A glutamate sits on a loop of the bacterial divalent-cation tolerance protein CutA, offering a negative charge right beside a tyrosine ring. That loop, a neighboring helix and several strands form the site for the nanobody variants compared here. The structures and the outcomes alike are determined computationally, not measured by experiment.

The CutA sequence is: MKKNLYQLVLTTCPDSASAERIARALVTDRLAACVNILPIAQSIYVWKGKVESAAEQLLLIKSRTRAFGAIEKRVLGLHPYELPELIAVPITDGLADYLSWLRNPDKTR

The starting nanobody is: QVQLVESGGGMVQPGGSLRLSCAASGFTFSTKDMSWVRRAPGKGPEWVSTINRTGEYTSYADSVKGRFTISRDNAKNTLYLQMNSLKPEDTALYYCARYLRMRSSVEYLHWGQGTQVTVSS

Computed backbone of the complex, before any changes:
């Protein structure tokens, strides 16, 4: 089974303030090299047997795969939901210099 | 059994200070966001302050900003509210509650019995 070194972690937040707090904490702690915050117009989901909607912010967290546990701990401490979406997708390929930067963002080349 | 017990209320003159405490048991306190909510005589509940589970982020109602400070000690399972520069309009029964944020709603769970704060000359 092929092991992927990098991942994209997704989580959704109810507002821009919580999204920014999480994104800044992950980058400051060097758990992620970059976090994109994308507004979503609508999330549609089932809650208590009923289809509901809400406006949310999507975080795209780019990191090393081995950082997932530390990212999880940090997100669970900051995320306003008690059961947040927190899922990872492997990065199967990428620009080599960009992936090198994800591994060690304090190193400029 | 989940339990929240508020204490530290009392009578004070305007300009005075009080520190409220809330002792939590029966749940994992360090993983829950917490709020203070108050109910003034003849009025419905009014949100006062919320603190996230790590204590890193706090928020306050405009009516108490700069005068009240929420804090928590996760090692002691205790929530606090430091109330300074108290005014007669702060007179209320003060409750602590577990704050639960959902995608489209907010809920307060596991209310305590409350502690009375009375500010009068």
């Amino acid at each position: 089974m092929k092991k992927n070194l990098y991942q994209l972690v997704l989580t959704t937040c109810p507002d821009s303030a919580s999204a920014e707090r999480i994104a800044r904490a992950l980058v400051t702690d060097r758990l992620a090299a970059c976090v994109n915050i994308l507004p979503i117009a609508q999330s549609i989901y089932v809650w208590k047997g009923k289809v509901e909607s809400a406006a949310e912010q999507l975080l795209l967290i780019k990191s090393r795969t081995r950082a997932f546990g530390a990212i999880e701990k940090r997100v669970l401490g900051l995320h306003p939901y008690e059961l947040p979406e927190l899922i990872a997708v492997p990065i199967t390929d990428g620009l080599a210099d960009y992936l090198s930067w994800l591994r060690n963002p304090d190193k400029t080349r | 059994q989940v339990q929240l017990v508020e204490s530290g209320g009392g009578m004070v003159q305007p300009g005075g200070s009080l520190r409220l405490s809330c002792a939590a048991s029966g749940f994992t306190f360090s993983t829950k966001d917490m709020s203070w909510v108050r109910r003034a005589p003849g009025k419905g509940p009014e949100w006062v302050s919320t603190i996230n589970r790590t204590g890193e982020y706090t928020s306050y109602a405009d009516s108490v900003k700069g005068r009240f400070t929420i804090s928590r000690d996760n090692a002691k399972n205790t929530l606090y509210l430091q109330m300074n520069s108290l005014k007669p309009e702060d007179t209320a029964l003060y409750y602590c509650a577990r704050y639960l944020r959902m995608r489209s709603s907010v809920e307060y769970l596991h209310w305590g019995q409350g502690t009375q704060v009375t500010v009068s000359s």

Residues are numbered sequentially along each chain, without an antibody numbering scheme. Every mutation is in the binder, and each variant is built on and compared with the best design so far, the template.

What does K32A+R53N+Y57L do? Binder K32 in CDR1 grazes target E82, while in CDR2, R53 hydrogen-bonds to the backbone of target L76, H79 and Y81, and Y57 rests on target R21 and L78. The modelled interface deteriorates sharply, leaving no reliable pose. Losing the arginine's reach may matter, but the three mutations cannot be separated.

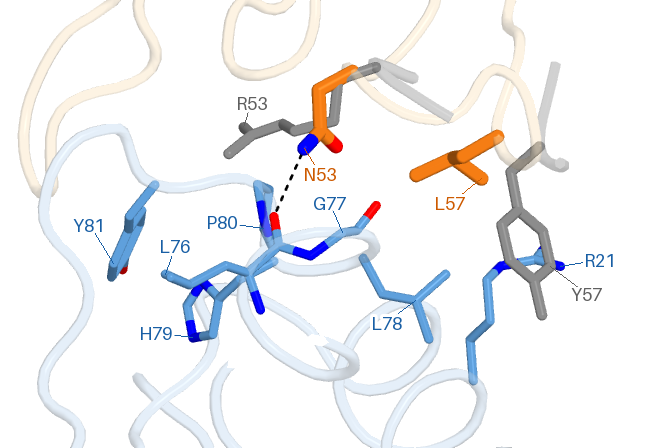
R53N and Y57L near target R21 and L76 through Y81, with old side chains in gray, new ones in orange and target residues in blue. Throughout, dashed lines are the polar contacts of just the one model drawn; the text counts only contacts that most of the models share.

How does R103M fare in CDR3? The arginine lies against target Y45 and Y81 and forms a salt bridge with target E56. The calculation strongly disfavors methionine and cannot place the binder with confidence. Methionine is long and flexible but neutral, so the missing charge is a likely cause.

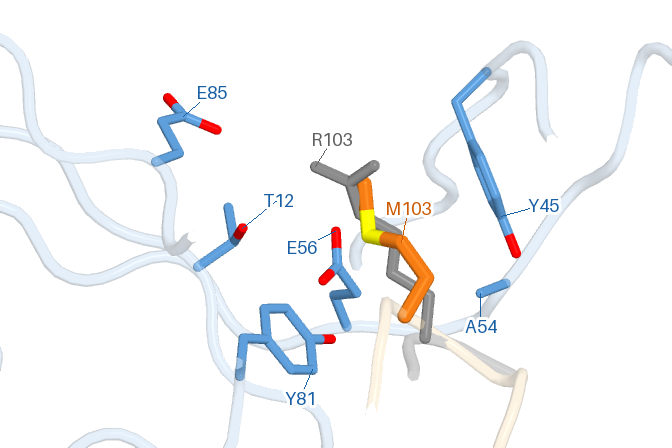
R103M among target Y45, E56, Y81 and E85.

What about N52L+Y57L+R98K? Binder N52 hydrogen-bonds to the backbone of target G77, Y57 meets target R21 and L78, and R98 in CDR3 pairs with target E82. This combination is heavily disfavored. There is no dependable pose to inspect, and although leucine cannot replace the asparagine's side-chain hydrogen bond, any of the mutations could contribute.

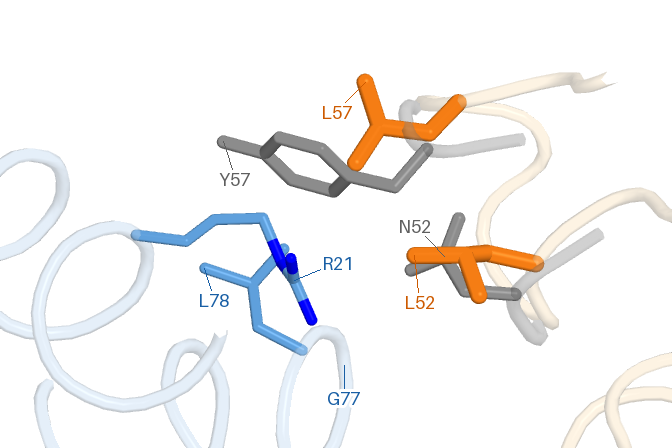
N52L and Y57L beside target R21, G77 and L78.

What happens with R101N? This CDR3 arginine touches target P14, P80 and Y81 and makes a salt bridge with target D15. The modelled interface holds about level, and the template stays. Asparagine still touches target Y81, and its backbone hydrogen-bonds to that of target E82, which suggests that the salt bridge is dispensable.

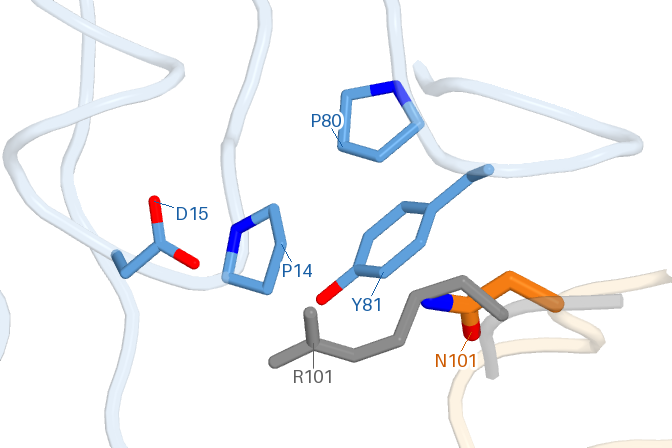
R101N with target P14, D15, P80 and Y81.

How does CDR3 respond to R101K+R103L+S104W? The arginines pair with target D15 and E56, respectively, while binder S104 only brushes target Y45 and E52 through A54. The modelled interface deteriorates badly, and the binder's placement becomes uncertain. Removing the charge at 103 could be enough, given R103M, though the other mutations may add to the damage.

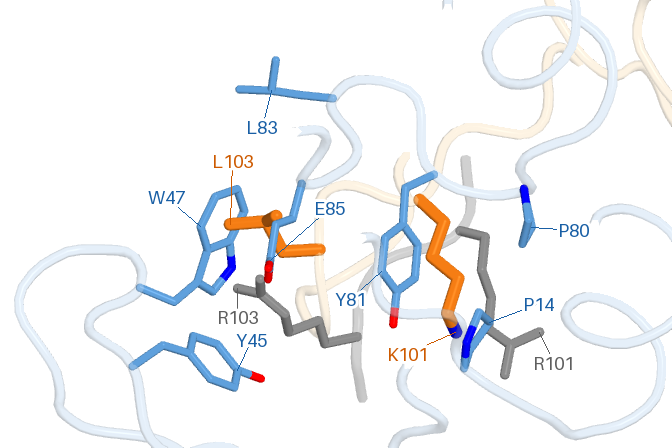
R101K and R103L, with the variant laid onto the earlier design's pose, near target P14, Y45, W47, Y81 and E85.

What does R101W make of the arginine's place against target P14, P80 and Y81? Tryptophan is disfavored by the calculation, and no trustworthy pose emerges. Rings often stack well on prolines, but since the smaller asparagine is tolerated, this one may be too bulky or rigid.

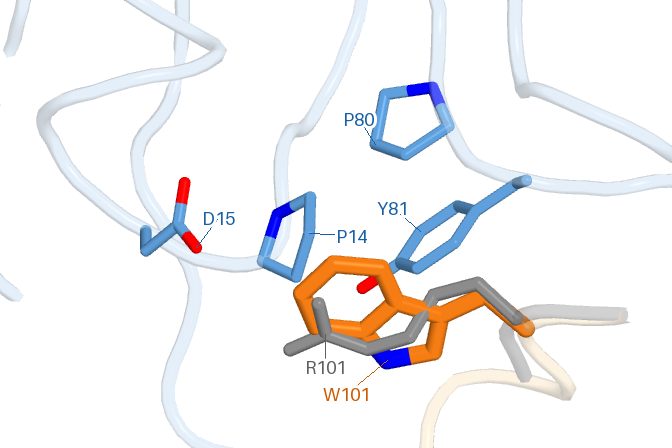
R101W beside target P14, D15, P80 and Y81.

What does R98K do alone, at the salt bridge with target E82? The modelled interface deteriorates, with no settled pose. Lysine keeps the charge, so the arginine's longer reach or its forked, hydrogen-bonding tip probably matters here.

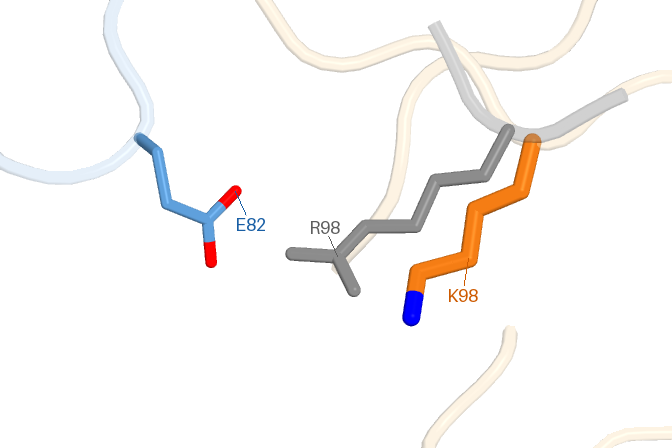
R98K next to target E82.

How does R103I compare with the arginine that meets target Y45, E56 and Y81? The calculation disfavors it by a wide margin. No reliable contacts can be read, but a short, branched hydrocarbon seems a poor partner for a glutamate.

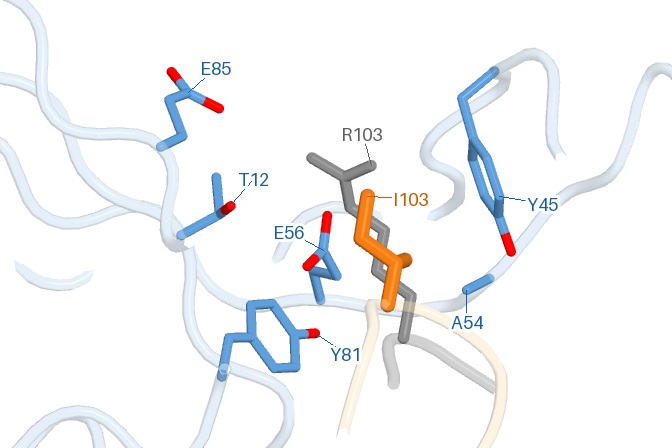
R103I near target Y45, E56, Y81 and E85.

And R103F, which puts a ring where the arginine touches those same tyrosines and glutamate? Phenylalanine is disfavored and leaves the pose unresolved. The setback is smaller than with methionine or isoleucine, perhaps because aromatic packing partly offsets the lost charge.

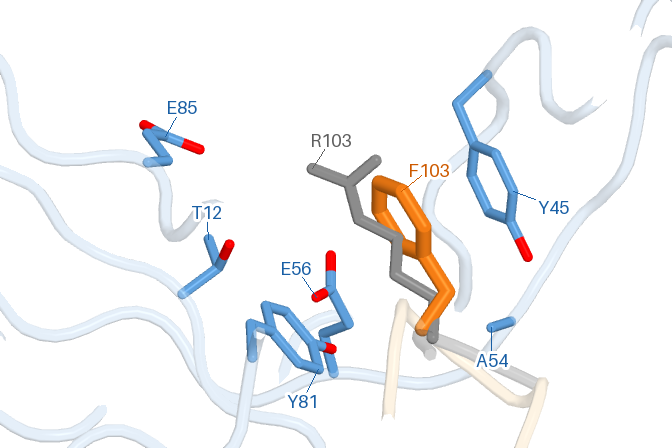
R103F among target Y45, E56, Y81 and E85.

What comes of R103K, another replacement for the arginine paired with target E56? The modelled interface improves, and this variant becomes the template. Lysine keeps the salt bridge and the packing against target Y45 and Y81, while binder R101 loses its bridge to target D15. Positive charge appears to be what this position needs, though the contacts do not explain why lysine beats arginine.

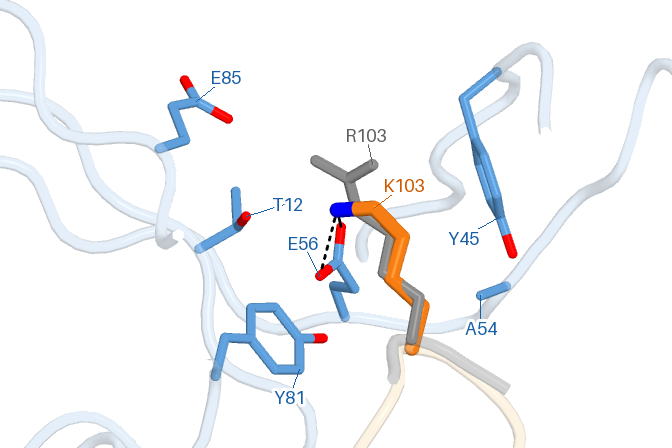
R103K with target T12, Y45, E56, Y81 and E85.

What is the effect of L100F, at a CDR3 leucine resting on target E82? The calculation disfavors it. The ring adds contact with target W47, and binder S104 gains a hydrogen bond to target Y45, but binder R53 and R101 both lose contacts with target P80. Accommodating the ring may cost more along that loop than it earns in this template.

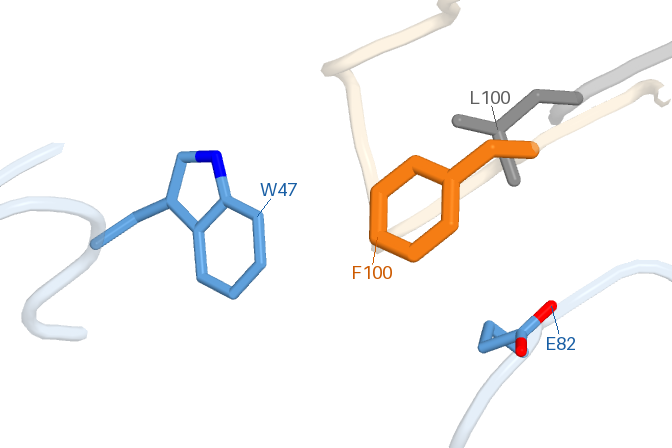
L100F beside target W47 and E82.

How does R101F fare, replacing an arginine that still lies against target P14, P80 and Y81? The modelled interface deteriorates steeply, and no convincing pose remains. Together with R101W and R101N, this suggests that the position can give up its charge but accommodates aromatic rings poorly.

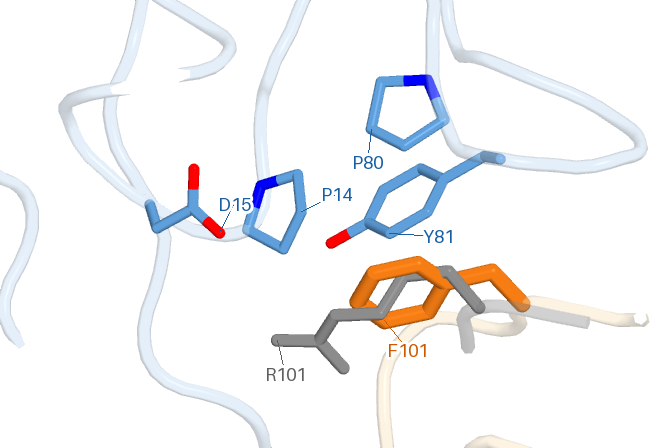
R101F near target P14, D15, P80 and Y81.

What follows from E56L+L100F+S105Q? The binder's own E56, in CDR2, forms a salt bridge with target R74, L100 touches target E82, and S105 in CDR3 has no consistent partner. The modelled interface improves greatly, and all three mutations enter the template.

The pose shifts. Binder L56 lies against target L78 and hydrogen-bonds through its backbone to target R21. Binder F100 meets target W47, E82 and L83, while binder Q105 both packs against and hydrogen-bonds to target Y45 and W47. Binder R53 trades its hydrogen bond to the backbone of target L76 for one to that of E82. Fuller coverage of nonpolar and aromatic surface plausibly explains the gain, but no single mutation can take the credit. Since L100F alone is disfavored, its value may depend on its companions.

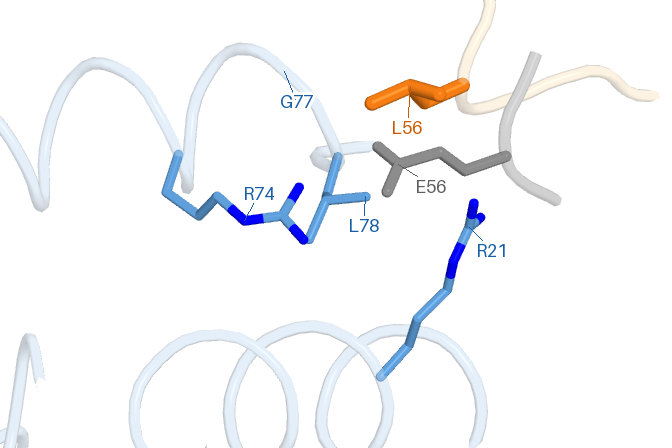
E56L with target R21, R74, G77 and L78.

What does D33L do in CDR1, where the aspartate sits against target E82? It is favored by the calculation and joins the template. Leucine contacts target Y81 and E82, and its backbone hydrogen-bonds to the latter. Binder R98 regains its salt bridge with that glutamate, and binder S104 engages target S53 and A54. The mutation probably relieves repulsion between neighboring acids while adding nonpolar contact with the tyrosine.

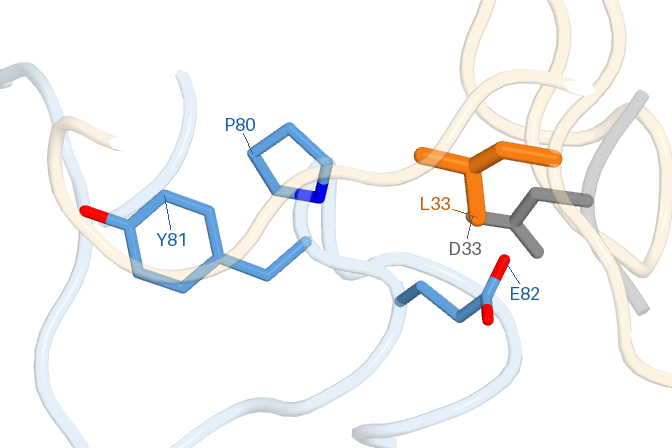
D33L beside target P80, Y81 and E82.

What if L33V shortens the side chain now touching target Y81 and E82? The modelled interface deteriorates severely, so leucine stays. Valine touches target E82 but misses Y81, and binder L56 and S104 lose contacts elsewhere. Both residues are uncharged, so leucine's length and shape seem to count beyond simply removing an acid.

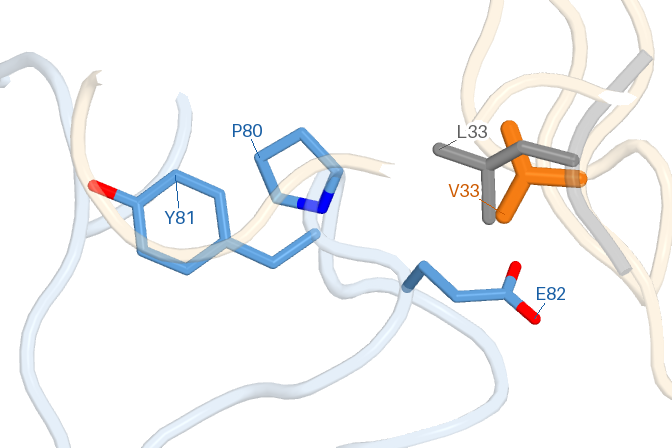
L33V near target P80, Y81 and E82.

How does E107V play out, at a CDR3 glutamate paired with target K48? The calculation sees little difference, and the template keeps its glutamate. Valine gives up the salt bridge and only skims target W47. The charge pair apparently adds little, as is common when water competes for both partners.

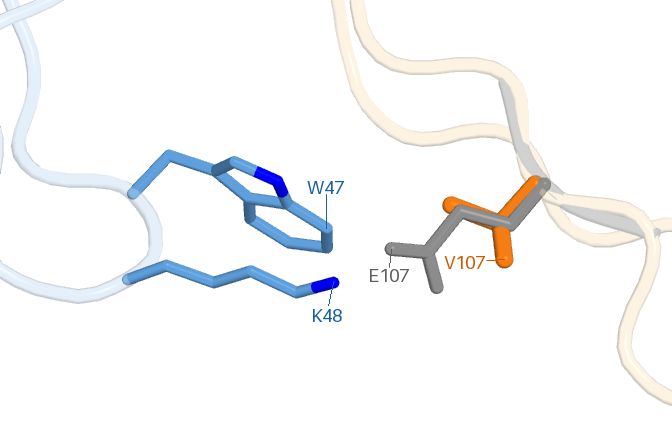
E107V with target W47 and K48.

What changes with S104N? The serine hydrogen-bonds to target Y45 and the backbone of target S53, and touches target A54. The modelled interface is essentially as good as before, and serine is retained. Asparagine makes the same contacts, although binder K103 loses a hydrogen bond to target T12. Either small polar residue seems able to do this job.

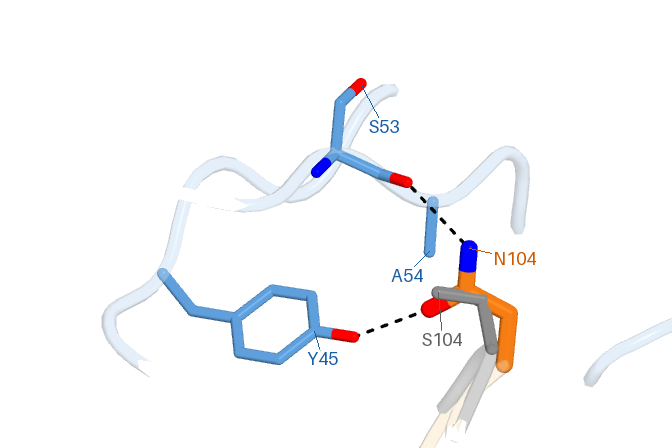
S104N beside target Y45, S53 and A54.

The best design overall carries D33L+E56L+L100F+R103K+S105Q. The calculation strongly favors it over the start and predicts its interface with confidence.

Its sequence is: QVQLVESGGGMVQPGGSLRLSCAASGFTFSTKLMSWVRRAPGKGPEWVSTINRTGLYTSYADSVKGRFTISRDNAKNTLYLQMNSLKPEDTALYYCARYFRMKSQVEYLHWGQGTQVTVSS

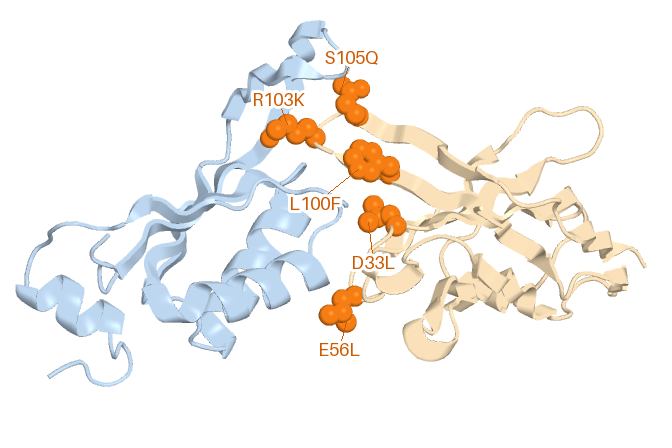
The whole final complex, with CutA in pale blue, the nanobody in pale orange and the side chains that differ from the start as orange spheres.

Against this site, the predictions favor a binder that meets the target's glutamates with particular positive side chains: arginine at 98 for target E82, and lysine at 103 for target E56 and E85. Beside target Y81 and E82, they favor leucine at binder position 33. Binder L56, F100 and Q105 are favored as a set, with leucine on the helix and the ring and amide around target W47 and Y45. Binder N52, R53 and T54 hydrogen-bond to the target backbone in the model, though none is tested alone.

There is some predicted freedom in the binder, with asparagine tolerated at 101 or 104 and valine at 107. The changes the predictions argue against are hydrophobic residues at 103, aromatic rings at 101, lysine at 98, aspartate or valine at 33, and phenylalanine at 100 introduced by itself.